# Side-chain substitutions in a minibinder against a bacterial acyl-CoA thioesterase

Target, a bacterial acyl-CoA thioesterase: MSHSISASVRLKVPYYDVDLMQVVWNGNYLKYFEVARQALFRECGLDLRHYLEEKKYVFPVIRSMIKHVRPLRVDDDFVCTAVLKEAKVKIVLEFEIKRISDGQVCAKGRSEQAALLLPEMEMAFKIPEEIQKALSGDRRPNGS

Starting binder, 72 residues: SLEELIQIMLSLMKQGYDEDGDPVYVFSFPGGSFDDDSDFEADIENFKNLPPERKELFKKYIYIQIEIYKNQ

The site centers on a target strand running from V61 to H68, which pairs with the binder's second strand. The binder's first helix lies against the target's L30 and K31, its second against V89, K90 and F125, and its third against L52, P60 and M121.

All structures and binding outcomes here come from computation, and none is an experimental measurement. Each variant is compared with the reference, the best design so far, and substitutions always refer to the binder.

## 1. Q15E

What happens when a glutamine in the first strand becomes acidic?

Predicted binding is unchanged, and the starting design remains the reference. Neither glutamine nor glutamate holds a lasting contact with the target, so the new charge has no evident partner.

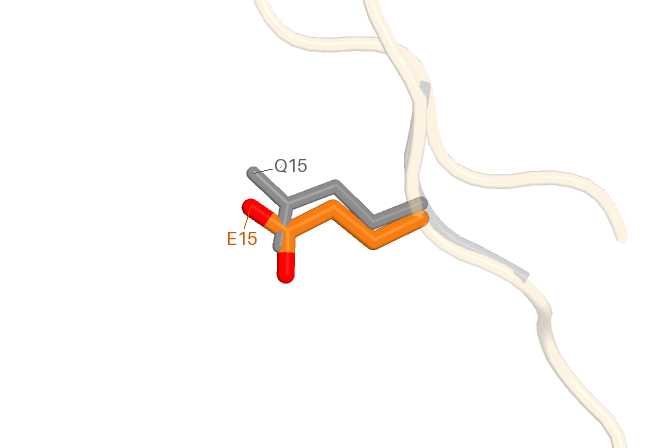
Q15E is shown with the old side chain gray and the new one orange, while target residues, blue in these close-ups, are too distant to appear. In every panel, a dashed line is a polar contact in that particular model; some don't hold up in repeat predictions, and the text doesn't count them.

## 2. P23L and F40H

How does the binder fare with leucine in the second strand and histidine in the second helix?

Predicted binding improves, and this variant becomes the reference. Like the phenylalanine before it, H40 rests against the target's V89, K90 and F125. It trades contact with the target's A114 for M123 and adds hydrogen bonds to the backbone of V89 and A124, which a phenylalanine ring cannot make.

Binder L23 keeps proline's backbone hydrogen bond to the target's H68, though it loses the packing there. Leucine generally suits a strand better than proline, so either substitution could be responsible.

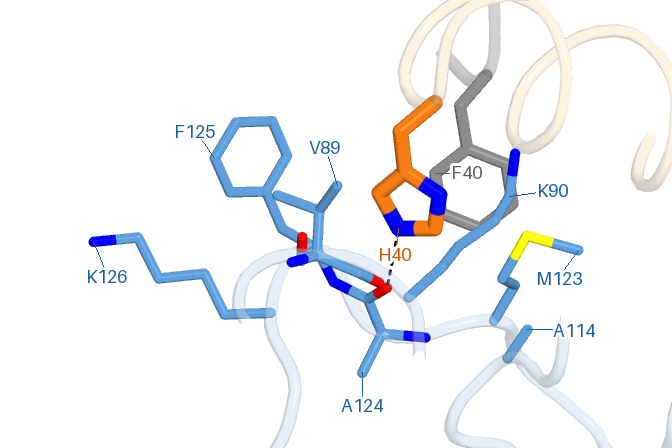
F40H is shown with target residues including V89, K90, A124 and F125.

## 3. L2A and D18E

What follows from trimming a leucine in the first helix and lengthening an aspartate in the first strand?

The pair reduces predicted binding and is dropped. Binder L2 only grazes the target's K31 and E34, and alanine loses even that. D18 forms a salt bridge with the target's K67, whereas E18 does not, although the binder's E19 picks one up. The longer acid may be poorly placed, but its effect cannot be separated from that of L2A.

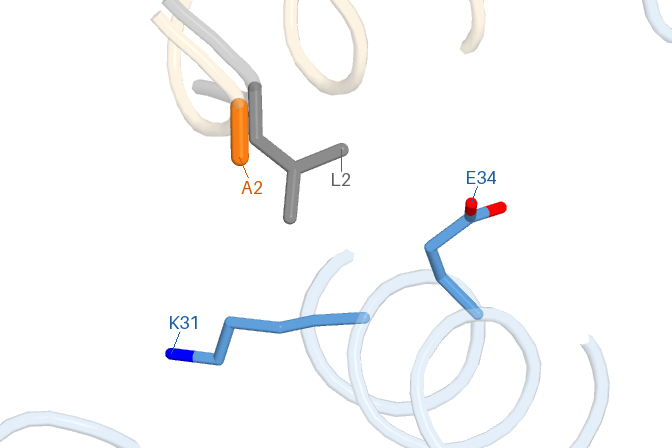
L2A is shown beside the target's K31 and E34.

## 4. M13L and S28A

What is the effect of leucine in the loop after the first helix, together with alanine in the second strand?

Predicted binding is reduced, so the reference stays. The flexible binder M13 reaches the target's L30 and I66, while the shorter, branched leucine has no persistent contact. S28 touches and hydrogen-bonds to the target's R63, but alanine lacks the hydroxyl and only brushes I62 and R63. Either loss could explain the decline.

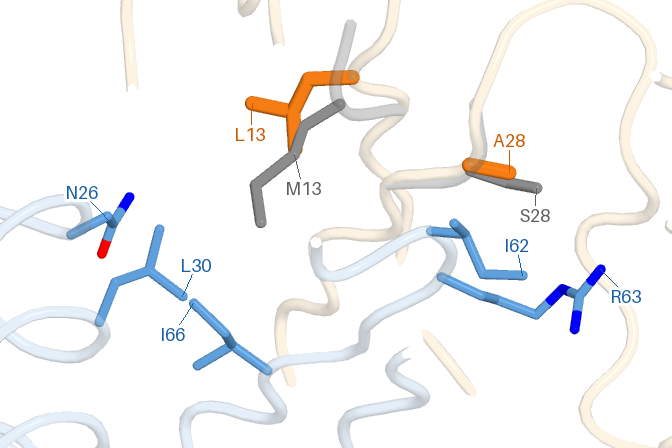
S28A and M13L are shown with the target's N26, L30, I62, R63 and I66.

## 5. H40F and Y69E

What if phenylalanine returns to position 40 while a tyrosine in the third helix becomes glutamate?

There is no clear change in predicted binding, and neither substitution is kept. F40 sits among the target's V89, K90, M123 and F125 without histidine's hydrogen bonds. Binder Y69 lies against the target's R49 and L52, which E69 scarcely meets. Unless the two effects offset each other, neither the histidine's bonds nor the tyrosine's ring is essential.

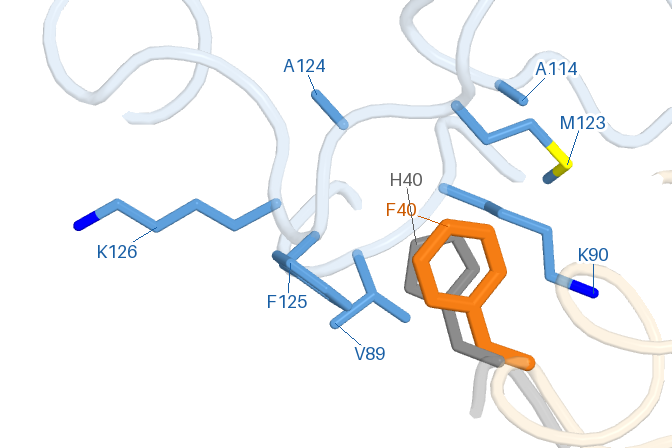
H40F is shown with target residues including V89, K90, M123 and F125.

## 6. Y25S

How does a small polar residue compare with tyrosine in the second strand?

Predicted binding holds level, and the reference keeps tyrosine. Its ring leans on the target's N26 and H68, while serine hydrogen-bonds to both. The backbone bond to the target's I66 survives, suggesting that strand pairing here does not depend on a large side chain.

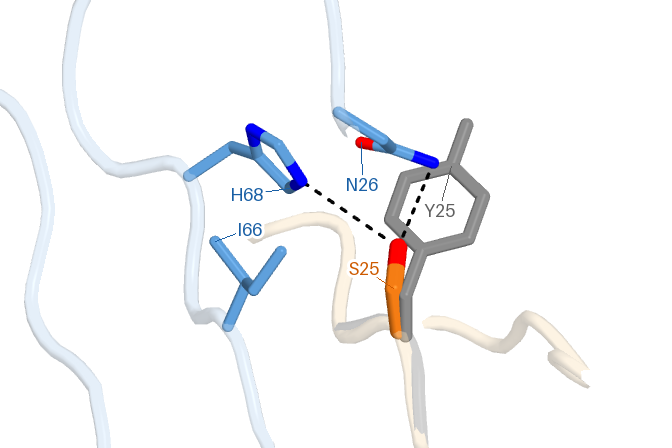
Y25S is shown with the target's N26, I66 and H68.

## 7. Y25A and Y69I

What comes of replacing both tyrosines with smaller nonpolar residues?

This combination improves predicted binding and becomes the reference. Binder A25 retains only the backbone bond to the target's I66, while the binder's L10 and M13 gain contact with the target's N26. Removing the ring may let them settle closer. I69 preserves the packing against the target's R49 and L52 with a more compact side chain. The gain cannot be assigned to either substitution alone.

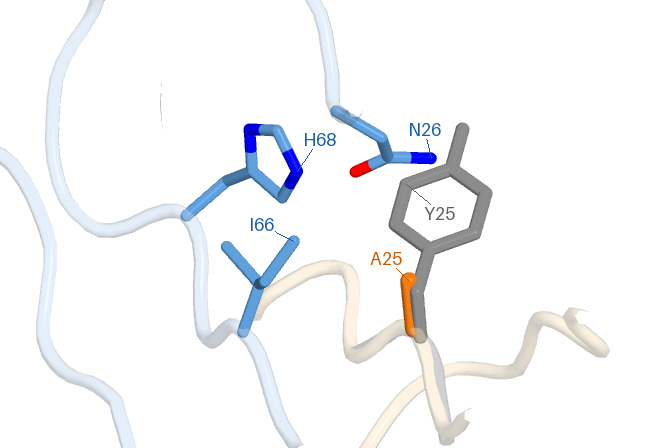
Y25A is shown with the target's N26, I66 and H68.

## 8. L5I and I62V

Do conservative swaps in the first and third helices matter?

They leave predicted binding unchanged and are not retained. Position 5 makes no regular target contact with either residue. Binder I62 touches the target's P60, L116 and M121, and valine, one carbon shorter, keeps the last two. That appears to cover enough of this hydrophobic patch.

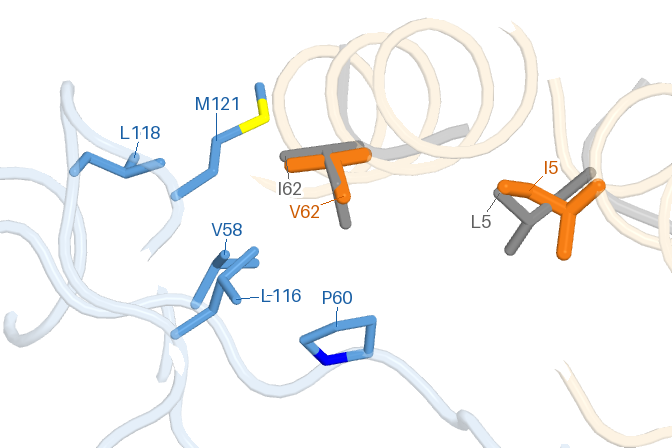
I62V and L5I are shown with target residues including P60, L116 and M121.

## 9. F29Y

What does an added hydroxyl do just beyond the second strand?

It reduces predicted binding, so phenylalanine stays. Both residues make a backbone hydrogen bond with the target's I62, and tyrosine even adds packing against it. These contacts do not explain the decline. One possibility is that the hydroxyl sits in nonpolar surroundings without a partner.

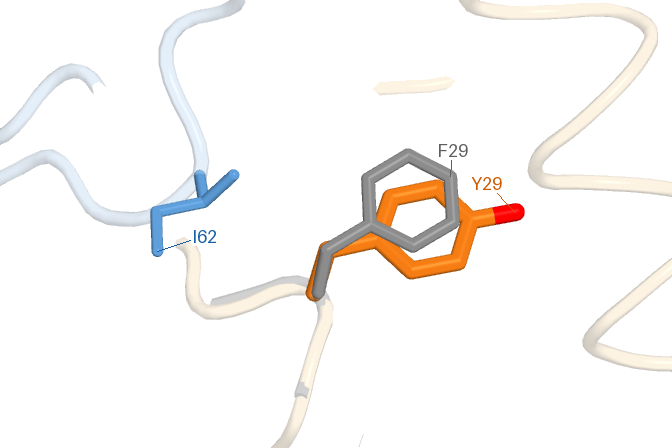
F29Y is shown beside the target's I62.

## 10. D43N

What happens when an aspartate in the second helix loses its charge?

Predicted binding is unaffected, and aspartate is retained. Binder D43 forms salt bridges with the target's R63 and K90 but also lies near its negative E112. Asparagine gives up the bridges, hydrogen-bonds to R63 and touches the target's I62. Lost attraction and relieved repulsion may roughly cancel.

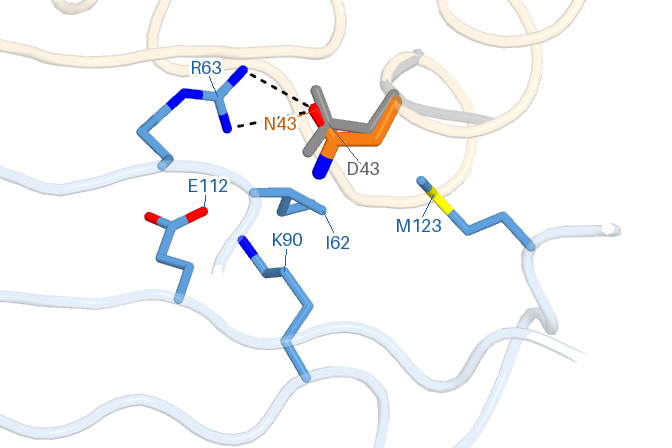
D43N is shown with target residues including I62, R63, K90 and E112.

## 11. S28Y

How does an aromatic residue perform in place of serine in the second strand?

Predicted binding is improved, making this the reference. The serine's hydrogen bond to the target's R63 gives way to tyrosine packing against that arginine. A broad ring suits arginine's long chain and flat charged end, which plausibly explains the gain. Elsewhere, binder S38 gains a hydrogen bond to the target's E112.

Since tyrosine also gives up the serine's bond, any cost of alanine in variant 4 may reflect having little to offer in its place.

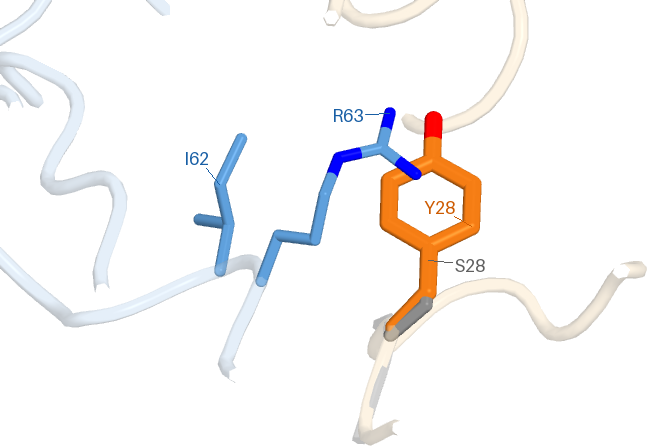
S28Y is shown with the target's I62 and R63.

## 12. I62V and I69E

What results from shortening one isoleucine in the third helix and making another acidic?

Predicted binding stays about the same, and both isoleucines remain. Binder V62 again loses the target's P60 while holding L116 and M121. E69 gives up a backbone hydrogen bond to the target's R49 and only skims R49 and L52, forming no salt bridge. The binder's Y61 and Q65 gain contacts with the target's P60 and V58, respectively, which may compensate.

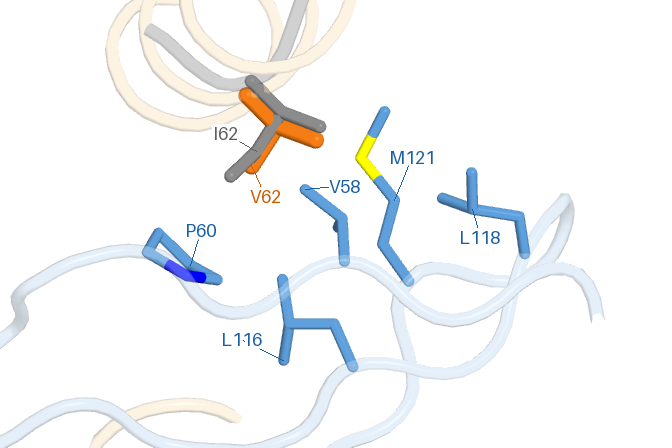
I62V is shown with target residues including P60, L116 and M121.

## 13. L23T and V26L

How does the second strand respond to threonine at 23 and leucine at 26?

Predicted binding does not shift appreciably, so the reference stands. Binder T23 keeps both the backbone bond and the packing with the target's H68. Position 26 only lightly meets the target's S64 and M65 with either residue. Both positions seem tolerant when the strands stay paired.

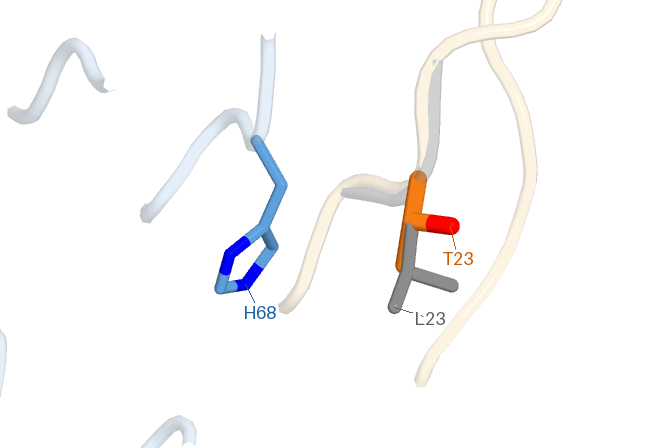
L23T is shown beside the target's H68.

## 14. A25Y and Y63E

What if tyrosine returns to the second strand while another, in the third helix, becomes glutamate?

The result is unchanged predicted binding, and neither is adopted. Y25 regains the target's N26 and H68, while binder L10 and M13 lose N26, as if competing with the ring for space. E63 loses tyrosine's contact with the target's M121. The level outcome cautions against crediting alanine alone for variant 7.

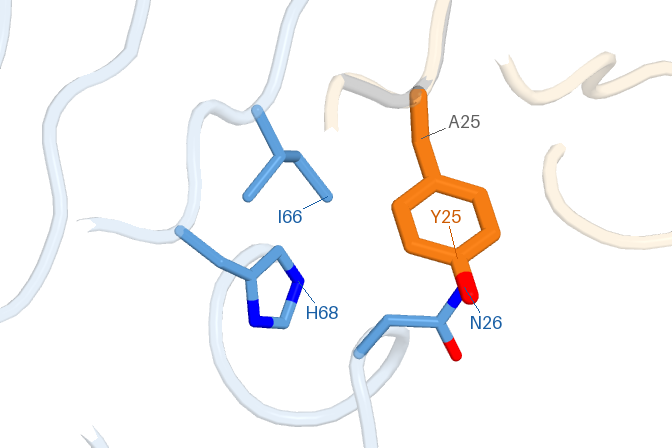
A25Y is shown with the target's N26, I66 and H68.

## 15. F29Y and D43N

How do these two substitutions behave together, with Y28 now present?

Predicted binding is greatly reduced, and the pair is discarded. Binder Y29 keeps its backbone bond to the target's I62 and touches both that residue and M123. N43 loses the salt bridges to the target's R63 and K90, this time with no replacement hydrogen bond.

Separately, on an earlier reference, F29Y was unfavorable and D43N neutral. Both sit by the target's I62, so they may interfere with each other, though Y28 could also contribute.

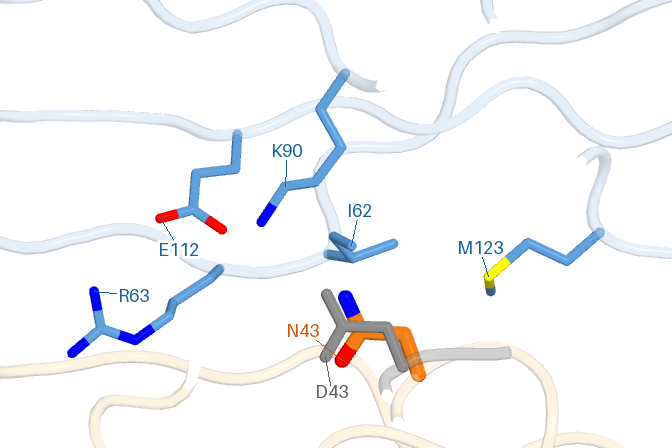
D43N is shown with target residues including I62, R63, K90 and M123.

## 16. Y61W

What does a larger aromatic residue do at position 61 of the third helix?

Tryptophan reduces predicted binding and is not kept. Binder Y61 hydrogen-bonds to the backbone of the target's V61, whereas W61 simply rests against the target's P60 and V61. The extra nonpolar contact apparently cannot replace a well-placed bond.

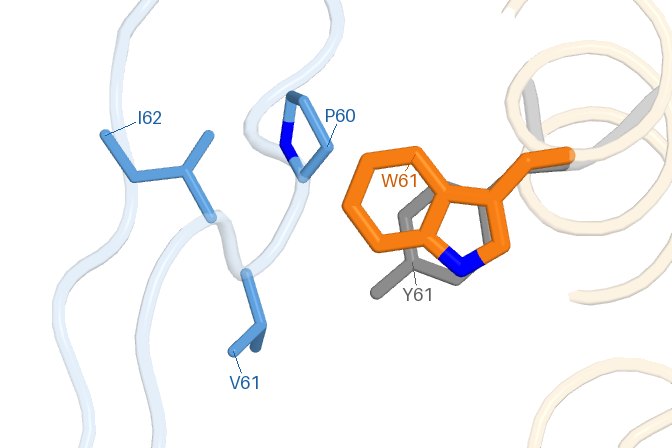
Y61W is shown with the target's P60, V61 and I62.

## 17. D22R and Y61R

What happens with arginines in both the second strand and the third helix?

Predicted binding is sharply reduced, leaving the reference in place. Binder D22 forms a salt bridge with the target's K67. R22 instead puts a positive charge beside that lysine, and binder D20 loses its own bridge to it. R61 preserves the hydrogen bond to the target's V61 backbone. Charge repulsion is therefore the likelier cause, although losing the tyrosine ring may also matter.

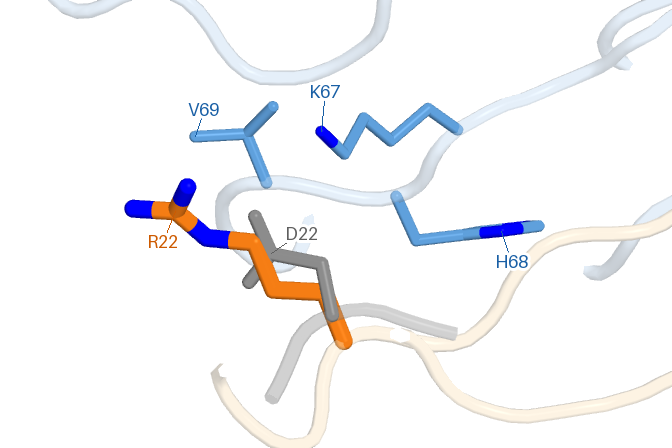
D22R is shown with the target's K67, H68 and V69.

## The final design

Variant 11 is the best overall. It carries P23L, Y25A, S28Y, F40H and Y69I, has a confidently modelled interface, and shows greatly improved predicted binding over the start.

Final binder: SLEELIQIMLSLMKQGYDEDGDLVAVFYFPGGSFDDDSDHEADIENFKNLPPERKELFKKYIYIQIEIIKNQ

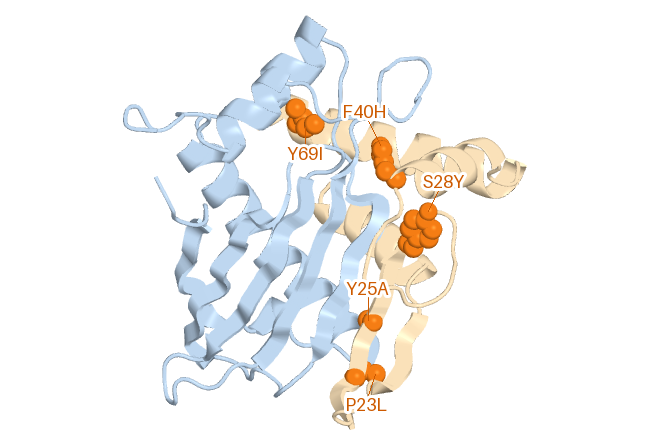
The final complex has the target in pale blue, the binder in pale orange and the side chains that differ from the start as orange spheres.

## What the predictions favor

The modelled interface rests on backbone pairing between binder positions 23, 25, 27 and 29 and the target's H68, I66, S64 and I62. Along this stretch, the predictions favor tyrosine at 28 against the target's R63 and phenylalanine at 29, while 23, 25 and 26 allow some variety.

Around it, they favor tyrosine at 61 bonding to the target's V61 backbone. Less certainly, since the evidence comes from paired substitutions, they favor aspartates at 18 and 22 near the target's K67 and methionine at 13 reaching its L30 and I66. Binder position 40 accepts histidine or phenylalanine beside the target's V89 and F125, and 62 accepts isoleucine or valine against its L116 and M121. Isoleucine fits at 69, though glutamate is tolerated.

The substitutions to avoid are tryptophan at 61, tyrosine at 29, especially alongside asparagine at 43, and probably a positive charge facing the target's K67.